A binder for the DUF3261 domain-containing protein from Halioglobus faced a problem of mixed chemistry. The site was a stretch of β-sheet and adjoining loops where aromatic and aliphatic side chains lay among glutamates and arginines. Covering such a surface shields its oily groups from water, but risks burying charges without partners.

The target sequence was: MTHCFQSFLRCLTLVLFAAQTQAHPSHTSFAEIGWAESGEQLEVALRVIPEDLEEVLALQQGRAVTLMDSPAVQSMVHTWLSEEFRVYAGDSLLPIALVGMELESYRASWLFFTVNASPDEKLTLQNRILIRHNSAARARVQINTVQRLWQPANDRMTFTDEHPQSLWVPQQ

The starting design was a minibinder of 70 residues: MLLFEVQKGEDYKYQVYERDDDDDDDGDDDDDDLNARYKVFIRQRQPDGRGALFKIKRYDRYEDVEAFVQ

A model of the two together, with the target as the first chain:
């Protein structure tokens, strides 16, 4: 009995891991985050799959959206980012400002934005980029990773539907 | 590592970084964008005079960096 149960759990664990990696295509986002030179803002470079971005913006607008660097798309992206990439100082949601976008590649869309934050604050990041869009409704596994901007860091954070939030520890 | 900076006109500053060799091998390294040897950070001057990160260009060869920043 005990050996059969343990073998079943090991097999179930392997099946669940394989299902997460093989049964549905994973979609990913990647963000590099660092402090601005002034120390008064976080700077974020976020990469997403362009088709996912078009789809989520189209759902928000109720019509098709073509990705281009226009004021309309900038506004849509700012709204979407403000909803799905949230940085808190304690209980206070910190505002985002969109700075730039690279939308020309069919392989990746890059979004450049800042978050008004102080390095003296205890910060929490909620990274829900595309999780609801891909994970529950579309049977895609969304995996969001975050790494410190312009310095290769061993400190990567991973955000999924089950773990969408992490404490940000400022670099000393 | 920051290698050098170049002011481009009045509104842009390019900062050229090289990837730290210690960080390039940690398990999810098949992504060419994330593993580029060189990154050129393009900072755009904002109305308050601050240089905000506007775009990043990524290259594997230094001569491509030189061609871009020239």
């Amino acid at each position: 009995m005990t050996h059969c149960f343990q073998s079943f759990l090991r097999c179930l664990t392997l099946v669940l891991f394989a299902a997460q990696t093989q049964a549905h295509p994973s979609h990913t986002s990647f963000a590099e985050i660092g402090w601005a030179e002034s120390g008064e803002q976080l700077e974020v470079a976020l990469r997403v799959i362009p088709e996912d971005l078009e789809e989520v913006l189209a759902l928000q607008q109720g019509r098709a959206v073509t990705l281009m660097d226009s004021p309309a798309v900038q506004s849509m992206v700012h709204t979407w980012l403000s909803e799905e990439f949230r940085v808190y100082a304690g209980d206070s949601l910190l505002p985002i400002a969109l700075v730039g976008m690279e939308l020309e590649s069919y392989r990746a869309s890059w979004l450049f934005f800042t978050v008004n934050a102080s390095p003296d604050e205890k910060l929490t990041l909620q990274n829900r980029i595309l999780i609801r869009h891909n994970s529950a409704a579309r049977a895609r596994v969304q995996i969001n990773t975050v790494q410190r901007l312009w310095q290769p860091a061993n400190d990567r954070m991973t955000f999924t539907d089950e773990h969408p939030q992490s404490l940000w520890v400022p670099q000393q | 590592m920051l290698l050098f900076e170049v002011q481009k006109g009045e509104d842009y500053k390019y900062q050229v970084y090289e990837r730290d060799d210690d960080d390039d091998d940690d398990g999810d390294d098949d992504d060419d964008d994330l593993n580029a040897r060189y990154k050129v950070f393009i900072r755009q001057r904002q109305p308050d005079g601050r240089g905000a990160l506007f775009k990043i260009k990524r290259y594997d060869r230094y001569e491509d960096v030189e061609a871009f920043v020239q």

All structures and effects on binding described here were predicted by computer, and none was measured in a laboratory.

In the starting model, the binder's fourth strand lay against target V99, G100, E102 and F112. Its second and third strands reached target E32, E37, E43, L149 and W150, while an acidic loop faced target R47 and R156. Each variant was built from and compared with the reference, meaning the best design so far.

The first variant combined F54L and R58Y in the fourth strand. F54 had rested on target V99 and G100, while R58 had formed a salt bridge with target E32 and leaned on W110. Given these substitutions, the binder was predicted to bind far worse. No reliable arrangement of the complex emerged. Losing either the flat ring or the positive charge could have been responsible.

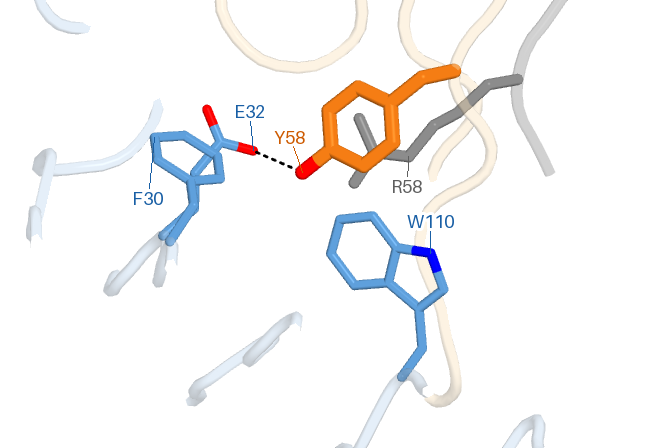
R58Y near target F30, E32 and W110, with the old side chain in gray, the new one in orange and target residues in blue. Throughout, dashed lines are the polar contacts of just the one model drawn; a bond that most other predictions lack is treated as absent in the text.

Next came K39V and F54H. K39, in the third strand, had paired with target E32, and F54 had covered target V99 and G100. Computed against the reference, the outcome was strongly negative for binding. The binder could not be placed with confidence. Removing a partner for E32 and making the ring more polar were both plausible costs.

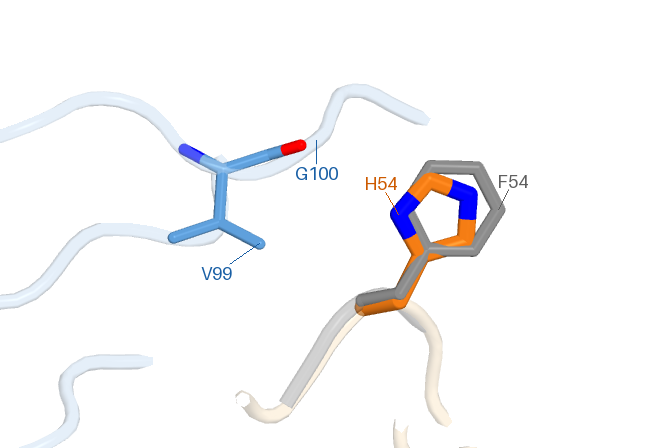
F54H beside target V99 and G100.

A52L and K55R altered the fourth strand, where A52 had touched target V99 and K55 had lain against target E102 and F112. The change helped predicted binding. L52 reached target T114 as well as V99, and R55 formed a salt bridge with target E102 and a hydrogen bond to the backbone of M101. Leucine's larger surface, arginine's richer hydrogen bonding, or both may have contributed. This variant became the reference.

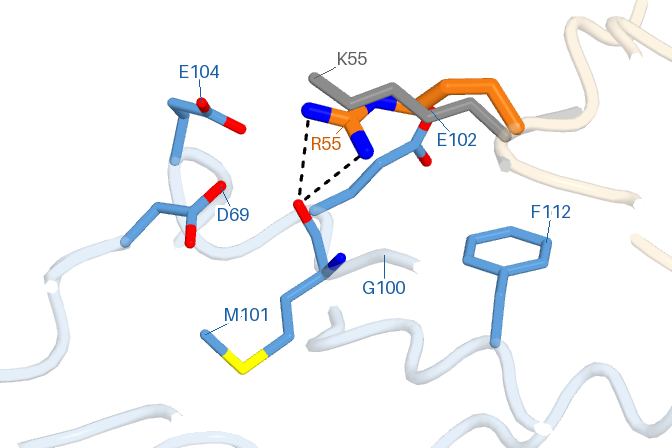
K55R among target G100, M101, E102 and F112.

F41M was paired with L53R. F41, in the third strand, had nestled against target L149 and W150. L53 had contacted target E43 and F112, with a backbone hydrogen bond to E43. Against the reference, modelled binding was far weaker. The binder shifted, M41 kept only W150, and R53 lay against target V99, which L52 no longer touched. A lost ring and a charge in a packing position may each have disturbed the fit.

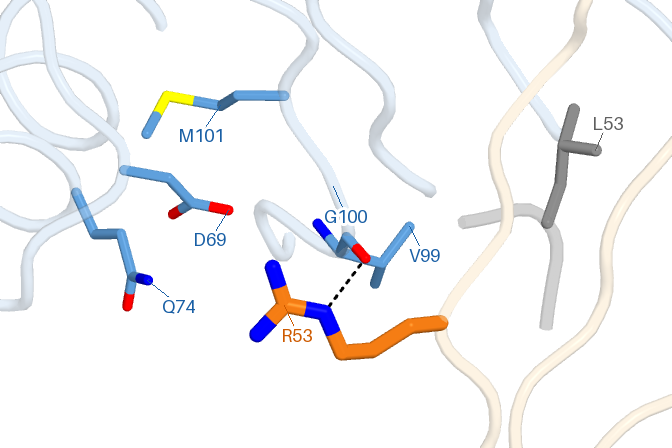
L53R near target V99, G100 and M101, with the reference binder superimposed on the variant.

F54Y and R58L replaced the ring over target V99 and G100 and the arginine beside target E32 and W110. Introduced together, they severely compromised predicted affinity, leaving no trustworthy view of the contacts. Each substitution of F54 had been accompanied by removal of a partner for target E32, so the two explanations could not be separated.

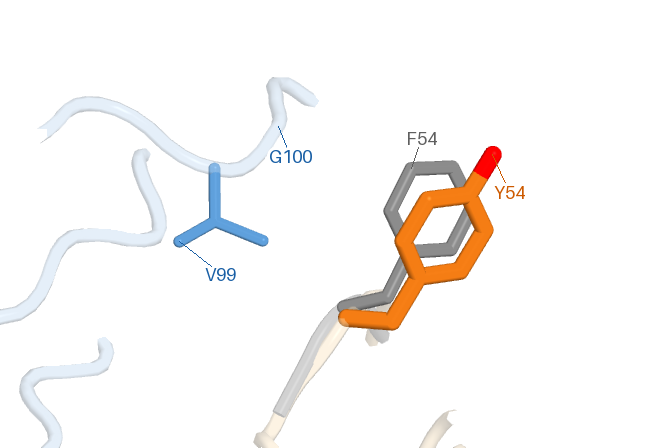
F54Y beside target V99 and G100.

Another variant carried D31W and L53P. D31, in the acidic loop, had touched target F30 and paired with R47, while L53 had met target E43 and F112. With these substitutions, the binder was expected to bind far worse, and its position became uncertain. Proline lacks an amide hydrogen and fits poorly in strands, which offered a likely reason, although the bulky tryptophan could also have interfered.

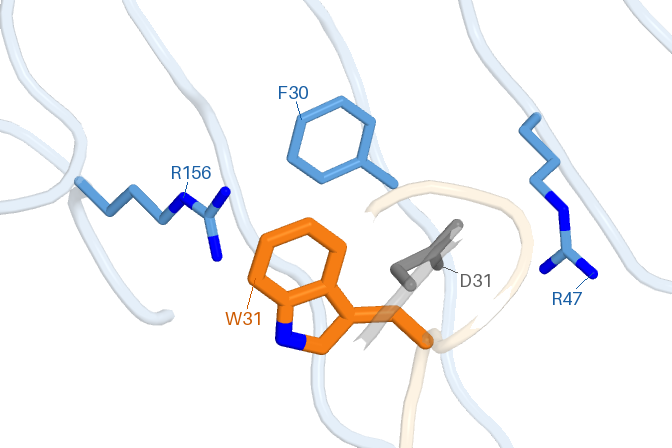
D31W near target F30, R47 and R156.

D29W and D33G removed negative charges from the loop. D29 had paired with target R156, and D33 had paired with target R47 while touching W110. The computed outcome was essentially flat for binding, and the reference was retained. Neither new residue made a lasting contact, and binder D31 also released R47. However, binder D32 took up R47 and L34 reached W110, suggesting that neighbors in this loop could stand in for one another.

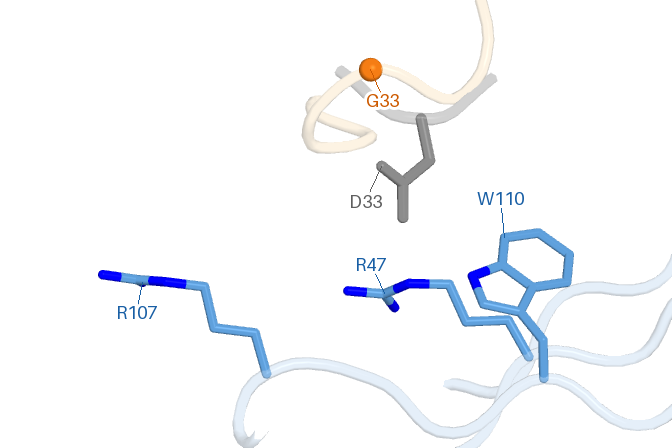
D33G near target R47, R107 and W110.

R50Q and L53F followed in the fourth strand. R50 had hydrogen-bonded to target Q41, and L53 had sat against target E43 and F112. The change badly hurt predicted binding. F53 additionally reached target V44, V99 and T114, but the binder shifted, L52 lost V99 and T114, and Q50 found no stable partner. The larger ring may have gained its contacts at its neighbor's expense.

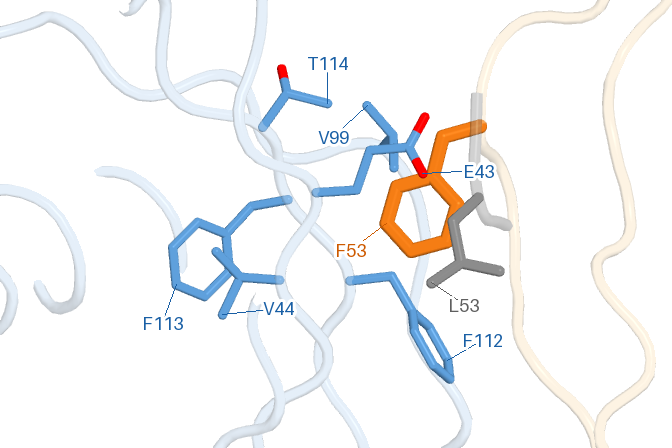
L53F among target E43, V44, V99, F112 and T114.

K13R and R43A involved the second and third strands. K13 had formed a salt bridge with target E37, and R43 had lain against E37 while pairing with target E43. Relative to the reference, predicted binding was much weaker, with no dependable placement of the binder. Since K13R preserved charge, depriving the glutamates of R43 seemed the likelier cause, though neither substitution was tested alone.

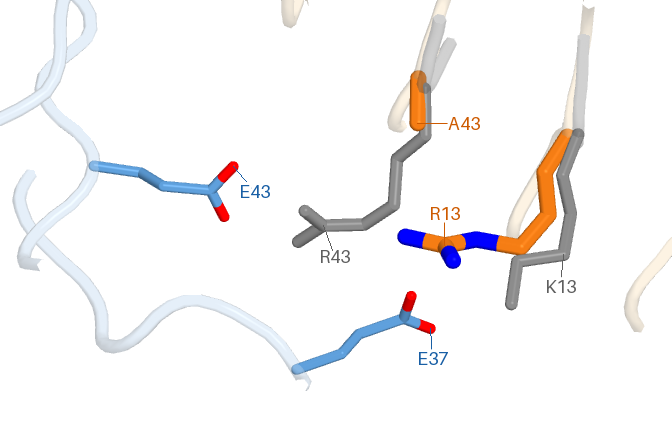
K13R and R43A near target E37 and E43, with the variant superimposed on the reference.

Q15N shortened a second-strand side chain that had hydrogen-bonded to target E37, while D33E lengthened the one beside target R47 and W110. Together they gave a lower computed affinity. N15 only grazed E37, whereas E33 kept the salt bridge to R47 and hydrogen-bonded to W110. The shorter reach of asparagine was therefore the more plausible liability.

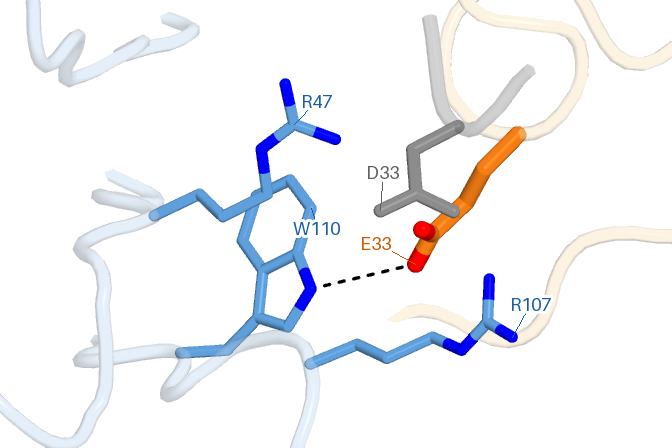
D33E near target R47, R107 and W110.

L34N and K57Y changed a loop leucine that had rested on target F30 and a fourth-strand lysine that had paired with target E102. Given both, the binder was predicted to bind much worse. N34 still met F30, but Y57 scarcely reached E102, and binder D33 came away from target W110. The cost could have reflected the lost salt bridge, a polar amide against an aromatic ring, or both.

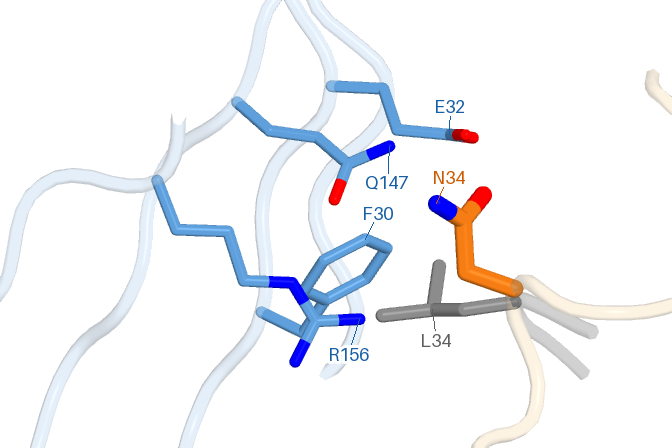
L34N near target F30, E32, Q147 and R156.

D23W and R55W placed tryptophans in the loop and fourth strand. D23 had only brushed target P152, whereas R55 had engaged target E102 and the backbone of M101. The computed result was sharply negative for binding, and no well-defined complex was obtained. Tryptophan could not reproduce arginine's charge pairing, making position 55 the stronger suspect without clearing position 23.

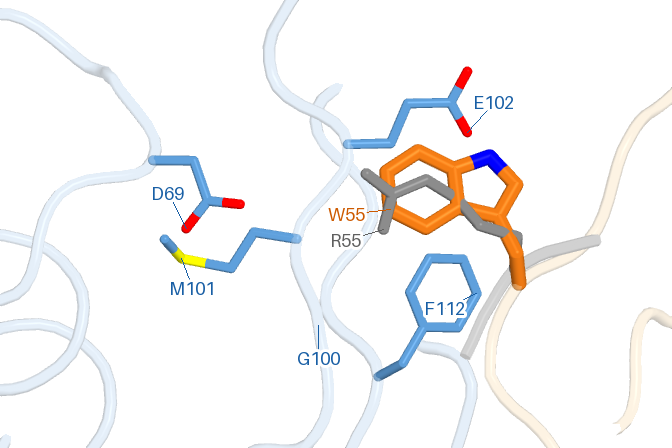
R55W near target G100, M101, E102 and F112.

R55E and I56L changed adjacent residues, the first having contacted target M101 and E102 and the second target F112. The pair greatly harmed predicted binding, and the new contacts could not be assigned. Repulsion between E55 and target E102 was a reasonable explanation, although losing the β-branched isoleucine, which favors strands, might also have mattered.

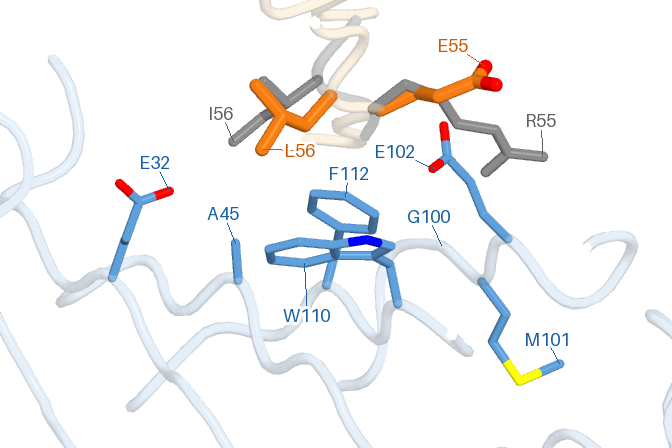
I56L and R55E near target M101, E102, W110 and F112, with the variant superimposed on the reference.

E5M was combined with L34E. E5, in the first strand, had sat near the like charge of target E37, and L34 had touched target F30. Compared with the reference, modelled binding was far weaker. M5 made no persistent contact, while E34 stayed on F30 and gained salt bridges to target R47 and R156. These apparently favorable contacts did not explain the result.

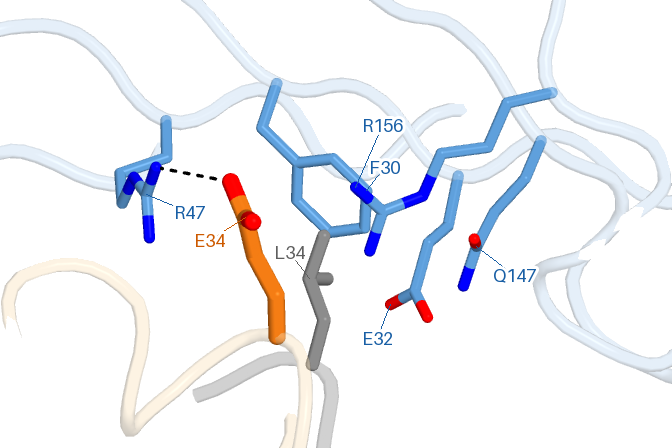
L34E near target F30, R47 and R156.

F41I and I56R replaced the ring against target L149 and W150 and the isoleucine against target F112. In combination they markedly reduced expected affinity. I41 lost its hold on the target. R56 lay along target W110 and F112 and paired with E32, but binder R58 lost both E32 and W110. The new arginine seemed merely to take over an existing role while the aromatic packing at position 41 disappeared.

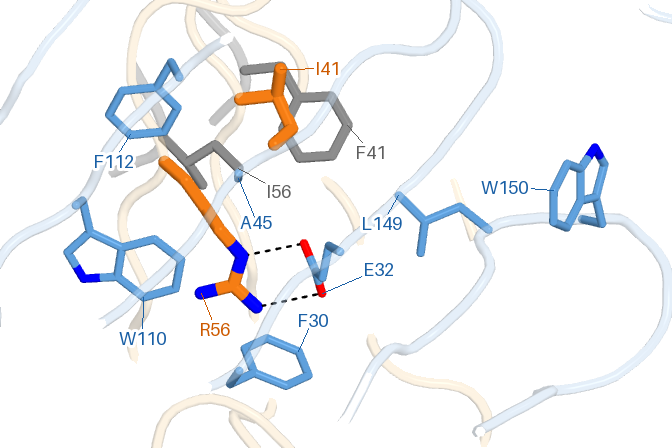
I56R and F41I with target E32, W110, F112, L149 and W150.

G27I was tried with R50Q. G27, in the loop, had made no regular target contact, and R50 had touched and hydrogen-bonded to target Q41. With this pair, the binder was predicted to bind better, and the variant became the reference. Q50 hydrogen-bonded to target S38 and Q41, perhaps because its amide suited that polar edge. I27 found no steady partner but could have influenced the loop's shape. The result also suggested that L53F had been the problem in the earlier pairing with R50Q.

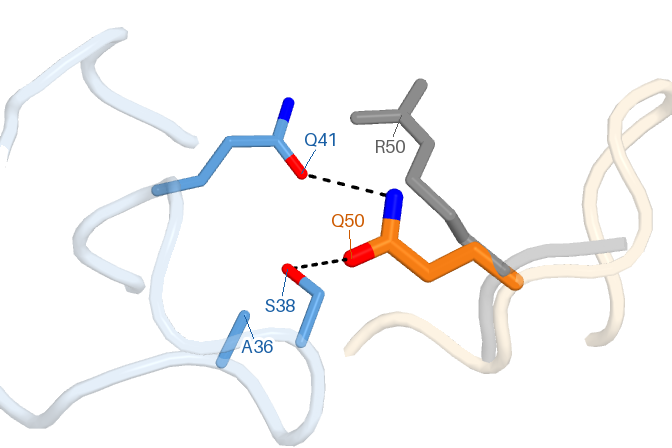
R50Q near target A36, S38 and Q41.

D26L and D60N neutralized loop aspartates, neither of which had consistently touched the target. Computed against the new reference, the outcome was negative for binding. L26 made only marginal contact with target R156, and N60 remained unengaged. Elsewhere, Q50 lost its hydrogen bond to target Q41 and L53 left target F112, suggesting an indirect effect whose route was unclear.

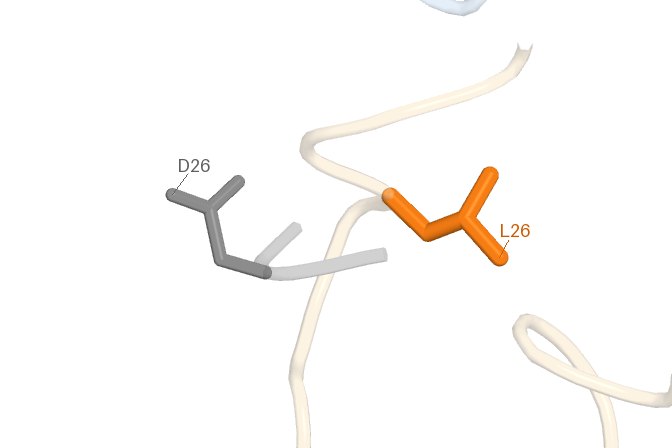
D26L with the reference binder superimposed on the variant and no target residue close enough to be drawn.

The best design overall carried G27I, R50Q, A52L and K55R. It had a confidently modelled interface and was predicted to bind better than the start.

Its sequence was: MLLFEVQKGEDYKYQVYERDDDDDDDIDDDDDDLNARYKVFIRQRQPDGQGLLFRIKRYDRYEDVEAFVQ

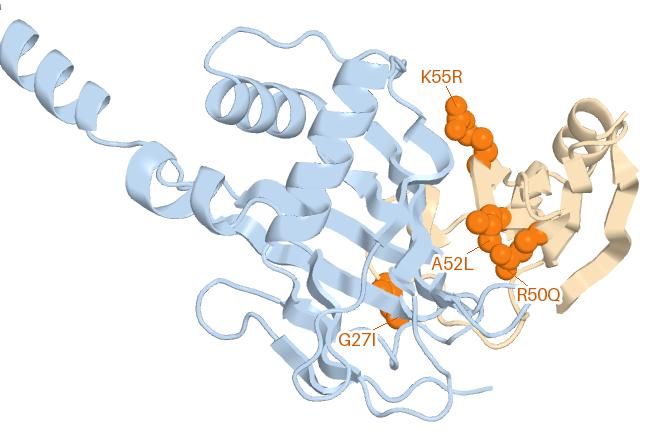
The whole final complex, with the target in pale blue, the binder in pale orange and side chains that differ from the start as orange spheres.

The predictions favored an interface built around the binder's fourth strand. The preferred design placed a hydrogen-bonding glutamine at 50 beside target S38 and Q41, leucine at 52 on V99 and T114, and phenylalanine at 54 over V99 and G100. Medium-sized aliphatic residues at 53 and 56 met target F112. Beyond that strand, an aromatic ring at 41 covered target L149 and W150, and leucine at 34 met F30. Around this packing, the models favored partners for the target's glutamates: binder K39 and R58 for E32, K13 and Q15 for E37, R43 for E43, and R55 and K57 beside E102.

Because substitutions came in pairs, these individual preferences remained inferences. The predictions disfavored variants that removed those positive charges, shortened Q15, replaced F41 or F54, made position 34 polar, or put proline, arginine or phenylalanine at 53. The acidic loop tolerated some change with a carboxylate still available to target R47, but even residues without a steady contact were not always free to vary.